Designing an antibody against Cx9C motif-containing protein 4

The target is Cx9C motif-containing protein 4 from Euphyllophyta: MAQPSKEPCKKEACDIQACLTKNNFIPQKCLRFIEALQSCCEHCEYKSTHCASVSGLLKQKPKSKAT

The starting antibody Fv, with heavy (HC) and light (LC) chains each numbered sequentially: VH: QVQLQESGPGLVKPSETLSLTCTVSGGSVINRYSSWGWIRQPPGKGLEWIGSIFPNGNPIYNPSLKSRVTISVDTSKNQFSLKMNSMTAADTAVYYCARHQSDYDDDDDDVSGNFFDYWGQGTLVTVSS VL: QSALTQPPSVSGAPGQRVAISCTGSSAKIGTGIYVHWYQQLPRTAPKLLIYGKNKRPSGVPDRFSGSQSGTSASLVITGLQPEDEADYFCQSVDQKQAALVFGTGTKVTVL

Modelled complex:
């Protein structure tokens, strides 16, 4: 991302964006990074701008793989 | 099947914020395979992707617009929304919401990528003083 | 923003073949980066026409076909019909800009 941030979960959010871009925006190829962001957001009780727009969705954990 | 409908004002004053909502029917806005995007088209011109929100709830924005765009989801209303700050005459366009997804298969390494398979009808937003 | 390049217009008589090119950098069209195509009839929303370089969704006639090689993609319409008069856009991912990108658009005119 553009500049350093003191907010929690910035690295995890950036890792997902990088993974999605590399994998043609296909979320199923980026599940481990999605799980890392979920864990980070749970630890900070969703008190980060990187968690705010997605708090409801992140609480609904997907299955380990989609078929 | 899946249908999308844009709603919001057709006229916005310069420097003000555009707020649009897309209502999804025939399917859930929460979906492990689908992402939800906003695209605009100035009259007589081409298409520009504004941004999308992905199944993990993570929004990704066009870098040229990122500083003034917010996309969010309201799961209780089965909607997703666009806010765009600091509107100017150059932002006059038809705004579309759209679903995009991939044809991912665990057994297939050759995935077609991310394509927009359902579109709303579009709504004209005019920025006028 | 850097768009995929398409010719501004192409034309053909009914029954003829027309082809629309879509070109870009290797960050936009290349290995693992597939091009999709949309048809936009006058005063309507775009509609998915071809995805994954050469796949047709249900309901799209087989006279529409796509291909991709190198940093270029092509949409071909055979047996051109009056209802094919529309704007056509290609689309892919720009891996360097981290963005979804559209082509500049091509107007097909049926003579």
């Amino acid at each position: 991302m553009a500049q350093p941030s003191k907010e929690p979960c910035k690295k995890e959010a950036c890792d997902i964006q990088a993974c999605l871009t590399k994998n043609n925006f296909i979320p199923q190829k980026c599940l481990r990074f999605i799980e890392a962001l979920q864990s980070c957001c749970e630890h900070c009780e969703y008190k980060s701008t990187h968690c705010a727009s997605v708090s409801g969705l992140l609480k609904q954990k997907p299955k380990s793989k989609a078929t | 099947q899946v249908q999308l409908q844009e709603s919001g004002p057709g006229l916005v004053k310069p420097s003000e914020t555009l707020s649009l909502t897309c209502t999804v029917s025939g399917g859930s806005v929460i979906n492990r395979y689908s992402s939800w995007g906003w695209i605009r088209q100035p009259p007589g011109k081409g298409l520009e992707w504004i941004g999308s929100i992905f199944p993990n709830g993570n929004p990704i924005y066009n870098p040229s617009l990122k500083s003034r765009v917010t996309i969010s989801v309201d799961t209780s209303k089965n909607q997703f929304s666009l806010k765009m700050n600091s509107m100017t005459a150059a932002d006059t366009a038809v705004y579309y919401c759209a679903r995009h997804q991939s044809d991912y298969d665990d057994d297939d390494d050759d995935v077609s990528g991310n394509f927009f398979d359902y579109w709303g009808q579009g709504t004209l937003v005019t920025v006028s003083s | 923003q850097s768009a995929l390049t398409q010719p501004p217009s192409v034309s053909g008589a009914p029954g003829q073949r027309v082809a629309i090119s879509c070109t870009g950098s290797s960050a936009k069209i290349g290995t693992g980066i597939y091009v999709h195509w949309y048809q936009q009839l006058p005063r309507t929303a775009p509609k998915l026409l071809i995805y994954g370089k050469n796949k047709r969704p249900s309901g799209v006639p087989d006279r529409f076909s796509g291909s991709q090689s190198g940093t270029s993609a092509s949409l071909v319409i055979t047996g051109l019909q009056p209802e094919d008069e529309a704007d056509y856009f290609c689309q892919s991912v720009d891996q360097k800009q981290a963005a979804l990108v559209f082509g500049t658009g091509t107007k097909v005119t049926v003579l």

All structures and binding changes here are computed by a model that predicts each variant's interface, and none is measured.

1. What do HC Y33E + LC Y34D do to the starting design, our first baseline? The variant ranks worse, and the model cannot place it reliably. HC Y33, in CDR-H1, lies against target Q28 and A66 in the baseline, while LC Y34, in CDR-L1, has no stable partner. Both mutations trade a ring for a negative charge, but without a pose neither can be singled out.

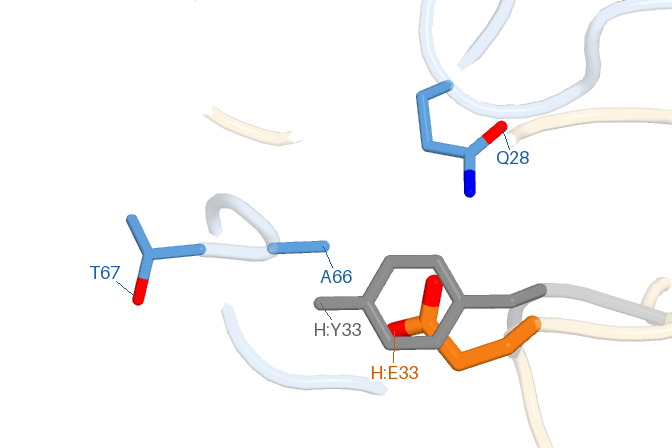
HC Y33E overlaid on the earlier pose near target Q28, A66 and T67, with the old side chain gray, the new one orange and target residues blue. Throughout, dashed lines are the polar contacts of just the one model drawn; the discussion ignores those that don't recur across predictions.

2. How does HC Y33E fare in the combination HC Y33E + HC N56G + LC I33M? The predicted effect is positive, and this becomes the baseline. In CDR-H2, HC N56 rested against target I34; glycine only skims I16, I34, L37, S53 and V54. Removing a polar amide from this largely hydrophobic patch may let the loop settle. HC E33 gives up the tyrosine's contacts, and LC M33 grazes target N24 as isoleucine did. HC I30 gains target S53, while HC S102 eases off I26.

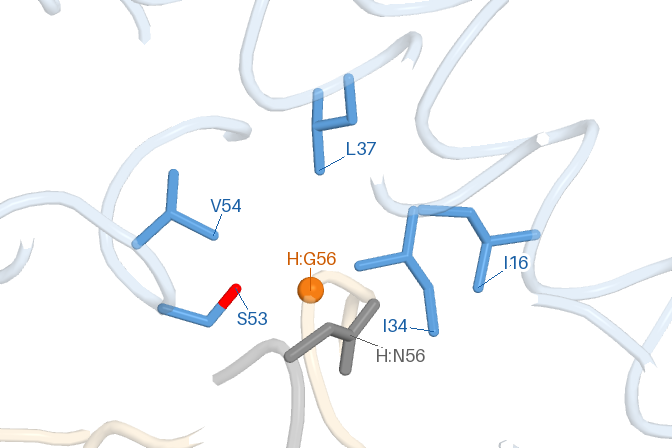
HC N56G beside target I16, I34, L37, S53 and V54.

3. What follows from HC N58D + HC S102L? The variant is predicted to bind worse. At HC 58, in CDR-H2, aspartate keeps asparagine's hydrogen bond to target H50 and adds close contact with it. HC L102, in CDR-H3, only brushes target P27 and Q28, much like serine. The contacts do not explain the decline, so the baseline stays.

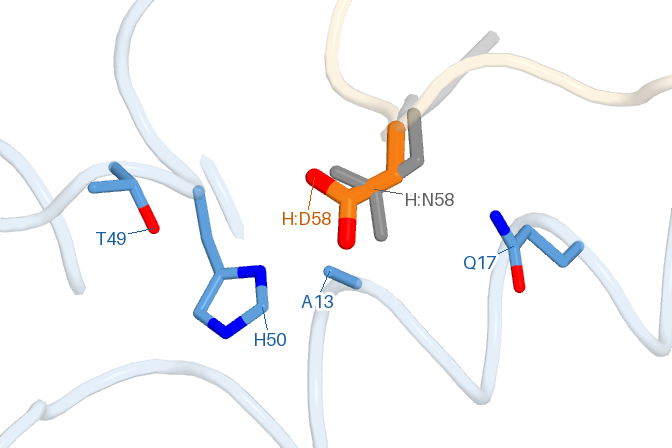
HC N58D with target A13, Q17, T49 and H50.

4. What about HC I30V + HC F54G? These rank far worse, with no dependable pose. In the baseline, HC I30 in CDR-H1 meets target S53 and L57, and HC F54 in CDR-H2 covers L20 and F25. Shortening one side chain and deleting the other probably removes important hydrophobic contact.

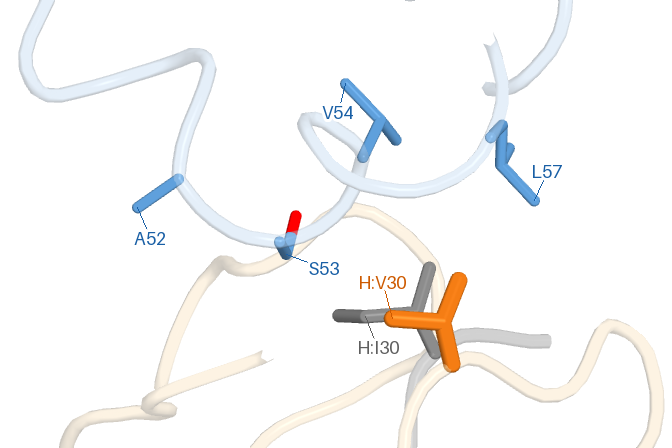
HC I30V overlaid on the earlier pose near target A52, S53, V54 and L57.

5. How does CDR-H1 respond to HC N31S + HC R32L? By the model, the variant is more likely to bind, and both mutations are kept. HC R32 formed a salt bridge with target E35; leucine instead sits against L57. HC S31 lightly touches L57 too, where asparagine had no regular contact, and the HC S102 backbone gains a hydrogen bond to target Q28. Covering a hydrophobic side chain may be worth more here than an ion pair.

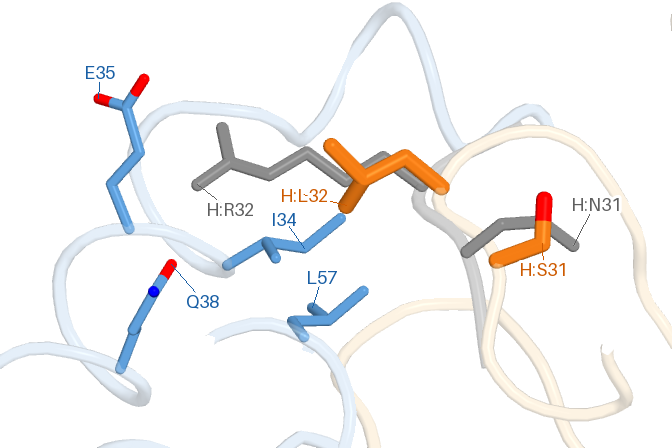
HC R32L and HC N31S near target I34, E35, Q38 and L57.

6. Where do HC I30Y + HC P55Y + HC I60S lead? The predicted effect is strongly negative, and the pose becomes uncertain. In the baseline, HC I30 meets target S53 and L57, with a backbone hydrogen bond to Q60. In CDR-H2, HC P55 rests on target P27, and HC I60 on Q17, L20 and F25. The tyrosines may crowd their sites, while serine offers little hydrophobic surface.

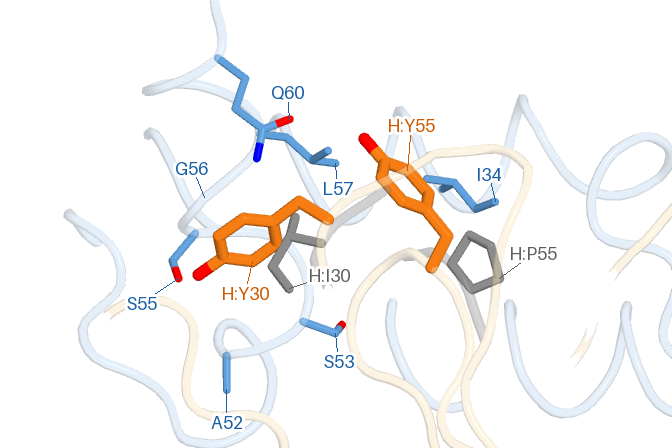
HC I30Y and HC P55Y overlaid on the earlier pose near target I34, S53, L57 and Q60.

7. What comes of HC I30L + HC S102R + LC G32A? The variant ranks worse. HC L30 retains isoleucine's contacts and adds target G56, HC R102 still hydrogen-bonds to Q28, and LC A32 keeps its backbone bond to N24. Elsewhere, HC W49 gains target F25, but HC V111 loses I26 and HC N114 loses its hydrogen bond to the F25 backbone. A disturbed CDR-H3 may account for the decline.

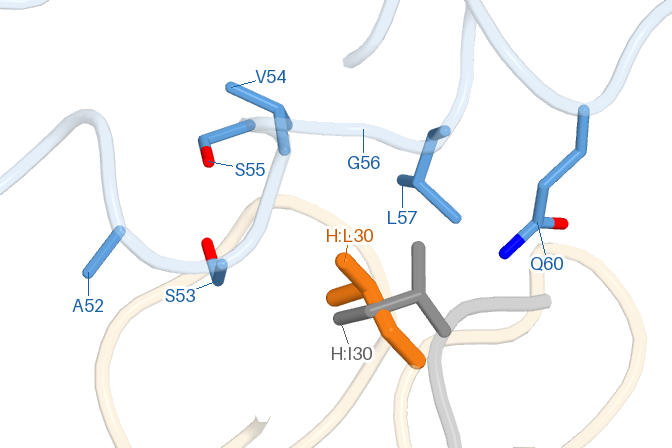
HC I30L beside target S53, G56, L57 and Q60.

8. How does the model judge HC I30V + HC G56E + LC L100K? Binding looks much less likely, and no trustworthy pose emerges. Valine shortens the side chain facing target L57. Glutamate replaces a glycine near target I16, I34 and L37, and lysine replaces the CDR-L3 leucine against F25. Placing charges at these nonpolar sites is plausibly costly, because they would have to shed water.

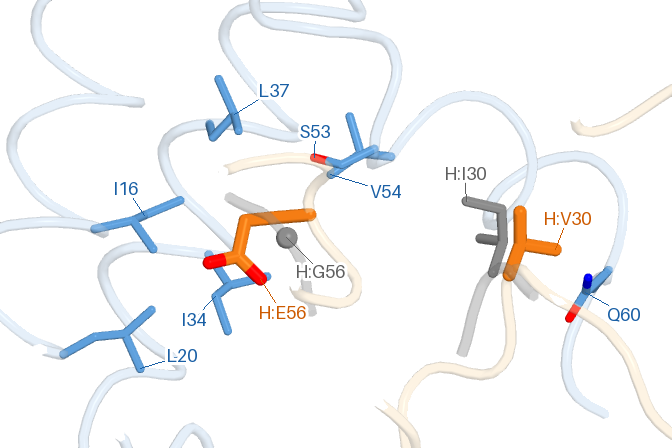
HC I30V and HC G56E overlaid on the earlier pose near target I16, I34, L37 and V54.

9. What is the effect of HC I60L + HC Y104E? The ranking is about the same, so the baseline stands. HC L60 meets target Q17, L20 and F25 just as isoleucine does, suggesting that either fits. HC 104, in CDR-H3, remains peripheral, grazing target Q28 instead of K29. A backbone hydrogen bond forms from HC P59 to target Q17, while that from LC G32 to N24 disappears.

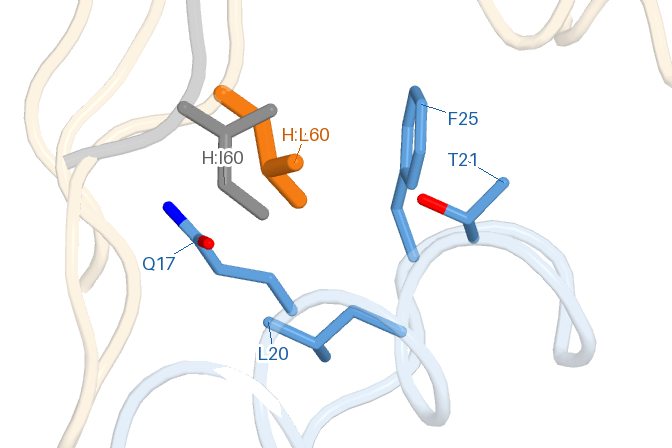
HC I60L with target Q17, L20, T21 and F25.

10. And HC I60K + HC D109S? Predicted binding is worse. HC K60 hydrogen-bonds to target T21 and still meets F25, but gives up Q17 and L20. LC A98 loses target T21, and HC S102 regains I26. HC 109, in CDR-H3, has no lasting contact before or after, so the likelier cause is a new polar bond failing to repay the lost hydrophobic fit.

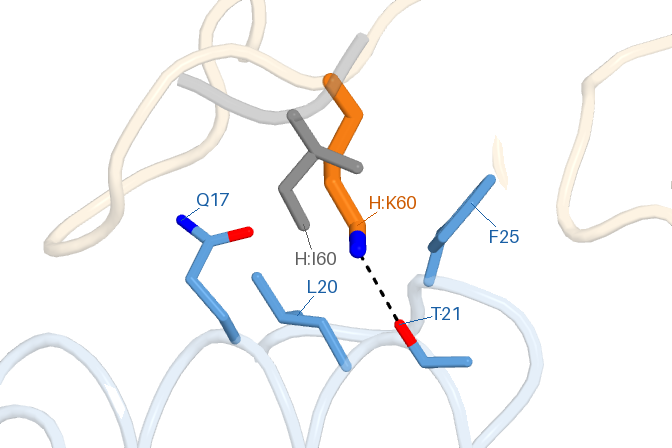
HC I60K with target Q17, L20, T21 and F25.

11. What happens with HC F54Y + HC I60V + HC G113R? The variant ranks far worse and cannot be positioned with confidence. HC F54 and HC I60 normally share target L20 and F25; one now gains a hydroxyl and the other shrinks. In CDR-H3, a bulky charge replaces a glycine that skimmed target I26. Any of these could spoil a close fit.

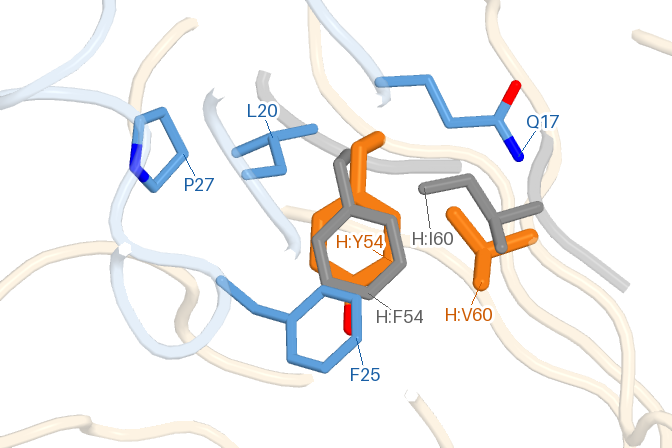
HC I60V and HC F54Y near target Q17, L20, F25 and P27.

12. How do HC N58R + LC A98P + LC L100Q compare with the baseline? Their predicted effect is negative. HC R58 presses on target A13, which asparagine only brushed, and LC P98 in CDR-L3 adds F25 to its T21 contact. HC W49 also reaches target F25, and HC D110 forms a salt bridge with K29. However, LC Q100 nearly leaves target F25, and HC N114 loses both F25 and a hydrogen bond to the N24 backbone. Those losses seem to outweigh the gains.

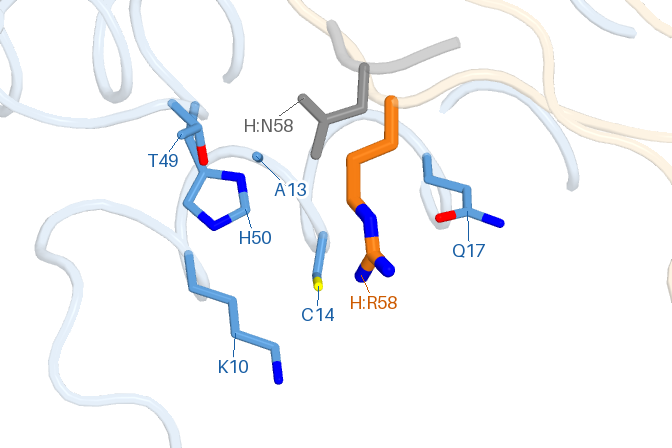
HC N58R near target A13, Q17 and H50.

13. What do HC S28R + HC F54W + LC L100M bring? The model finds binding less likely. HC W54 keeps target L20 and F25, reaches P27 and hydrogen-bonds to the F25 backbone. But HC R28, in CDR-H1, drops serine's hydrogen bond to target Q60, LC M100 has no steady hold on F25, and LC V93 loses N24. The larger ring may displace its light-chain neighbors, though the variant does not isolate this.

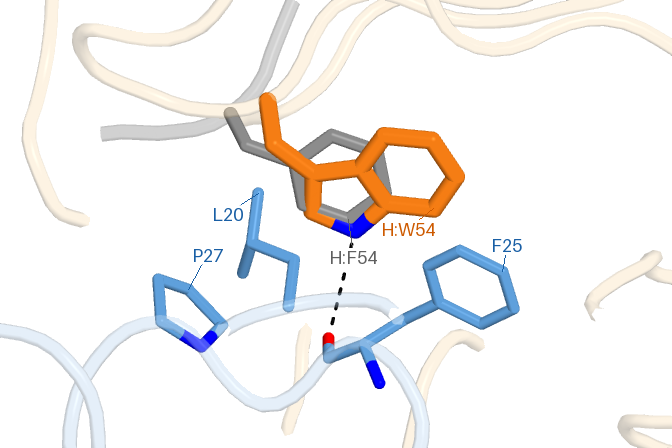
HC F54W with target L20, F25 and P27.

14. How do HC S102Y + HC G113S + LC V93I turn out? They rank worse. HC Y102 lies against target I26 and P27 but loses the backbone bond to Q28. HC S113 still grazes target I26, and LC I93, in CDR-L3, keeps N24 and F25. Although HC L32 and HC D106 gain target Q28 and K65, respectively, HC V111 loses I26 and HC N114 loses close contact with F25. Added bulk may shift CDR-H3.

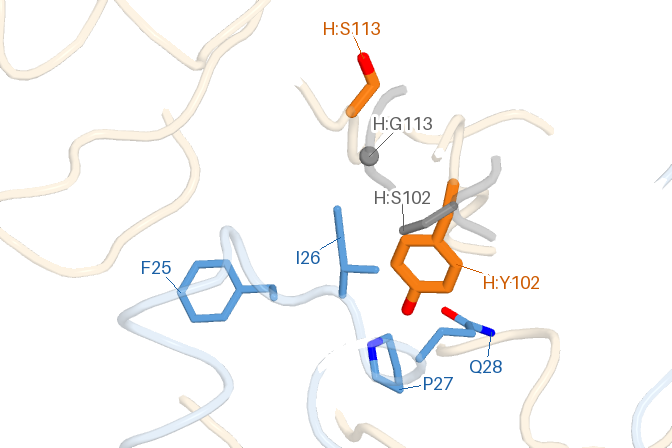
HC S102Y and HC G113S beside target F25, I26, P27 and Q28.

15. What results from HC N58I + LC Y34D + LC L100M? The variant is predicted to bind better and becomes the baseline. Where asparagine only brushed target A13 and H50, HC I58 nestles against A13, I16, Q17 and L20. This largely nonpolar helix face suits isoleucine, making it the likeliest contributor. LC M100 holds target F25 here, and LC D34 makes no stable contact. HC L32 gains target K61 and P62, while HC I30 loses S53 and LC A98 loses T21.

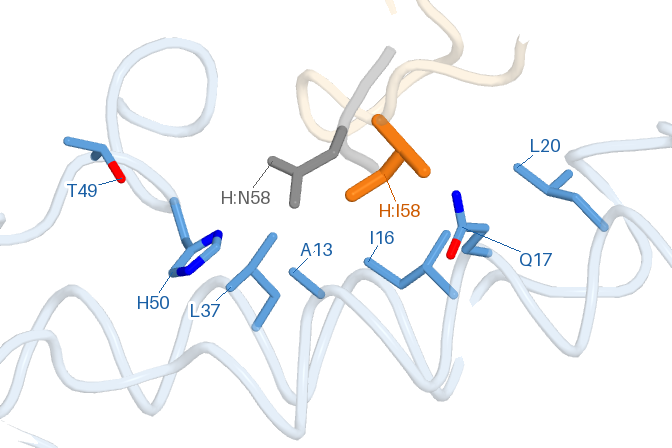
HC N58I with target A13, I16, Q17 and L20.

16. What of HC S31G + HC E33R + LC G32R? The predicted effect is about neutral, and the baseline is retained. HC G31 skims target L57 and Q60 as serine did, and HC R33 loses a faint contact with P62, which HC L32 also leaves. LC R32 gives up the backbone bond to target N24, but LC Q95 now meets that residue, perhaps compensating.

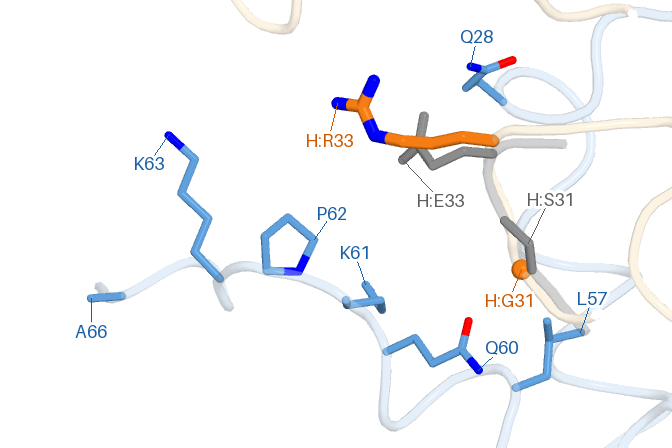
HC S31G and HC E33R near target L57, Q60 and P62.

The best design is variant 15, carrying HC N31S + R32L + Y33E + N56G + N58I and LC I33M + Y34D + L100M. It ranks far better than the start, with a moderately confident predicted interface.

Its sequence is: VH: QVQLQESGPGLVKPSETLSLTCTVSGGSVISLESSWGWIRQPPGKGLEWIGSIFPGGIPIYNPSLKSRVTISVDTSKNQFSLKMNSMTAADTAVYYCARHQSDYDDDDDDVSGNFFDYWGQGTLVTVSS VL: QSALTQPPSVSGAPGQRVAISCTGSSAKIGTGMDVHWYQQLPRTAPKLLIYGKNKRPSGVPDRFSGSQSGTSASLVITGLQPEDEADYFCQSVDQKQAAMVFGTGTKVTVL

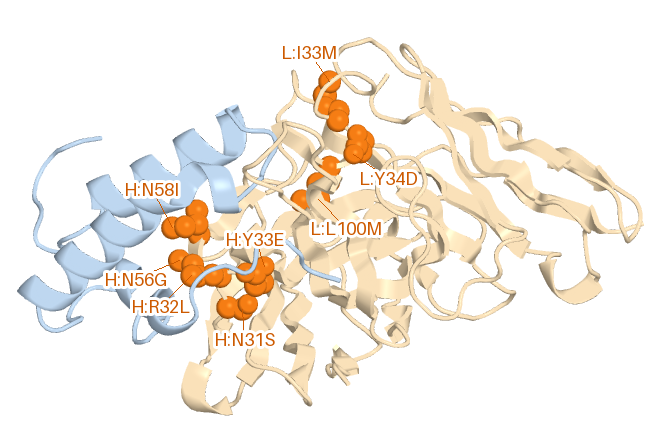
The final complex, with the target pale blue, the binder pale orange and side chains that differ from the start as orange spheres.

What does this target want from a binder? The predictions favor hydrophobic cover around target L20 and F25: phenylalanine at HC 54, isoleucine or leucine at HC 60, valine at LC 93, and leucine or methionine at LC 100. HC I58 extends that cover along the helix toward target A13, and HC P55 meets P27. Around target L57, they favor HC I30 and HC L32, with glycine at HC 56 beside the neighboring nonpolar patch. CDR-H3 does best with small residues at HC 102 and HC 113, keeping HC V111 on target I26 and HC N114 hydrogen-bonded to the N24 and F25 backbone.

The predictions disfavor charged or polar replacements at HC 58, HC 60 and LC 100, charge at HC 56, and the tested substitutes for HC I30 and HC F54. Peripheral sites such as HC 33 and HC 104 appear more tolerant of charge. Because every variant combines mutations, these preferences are inferences from the overall pattern.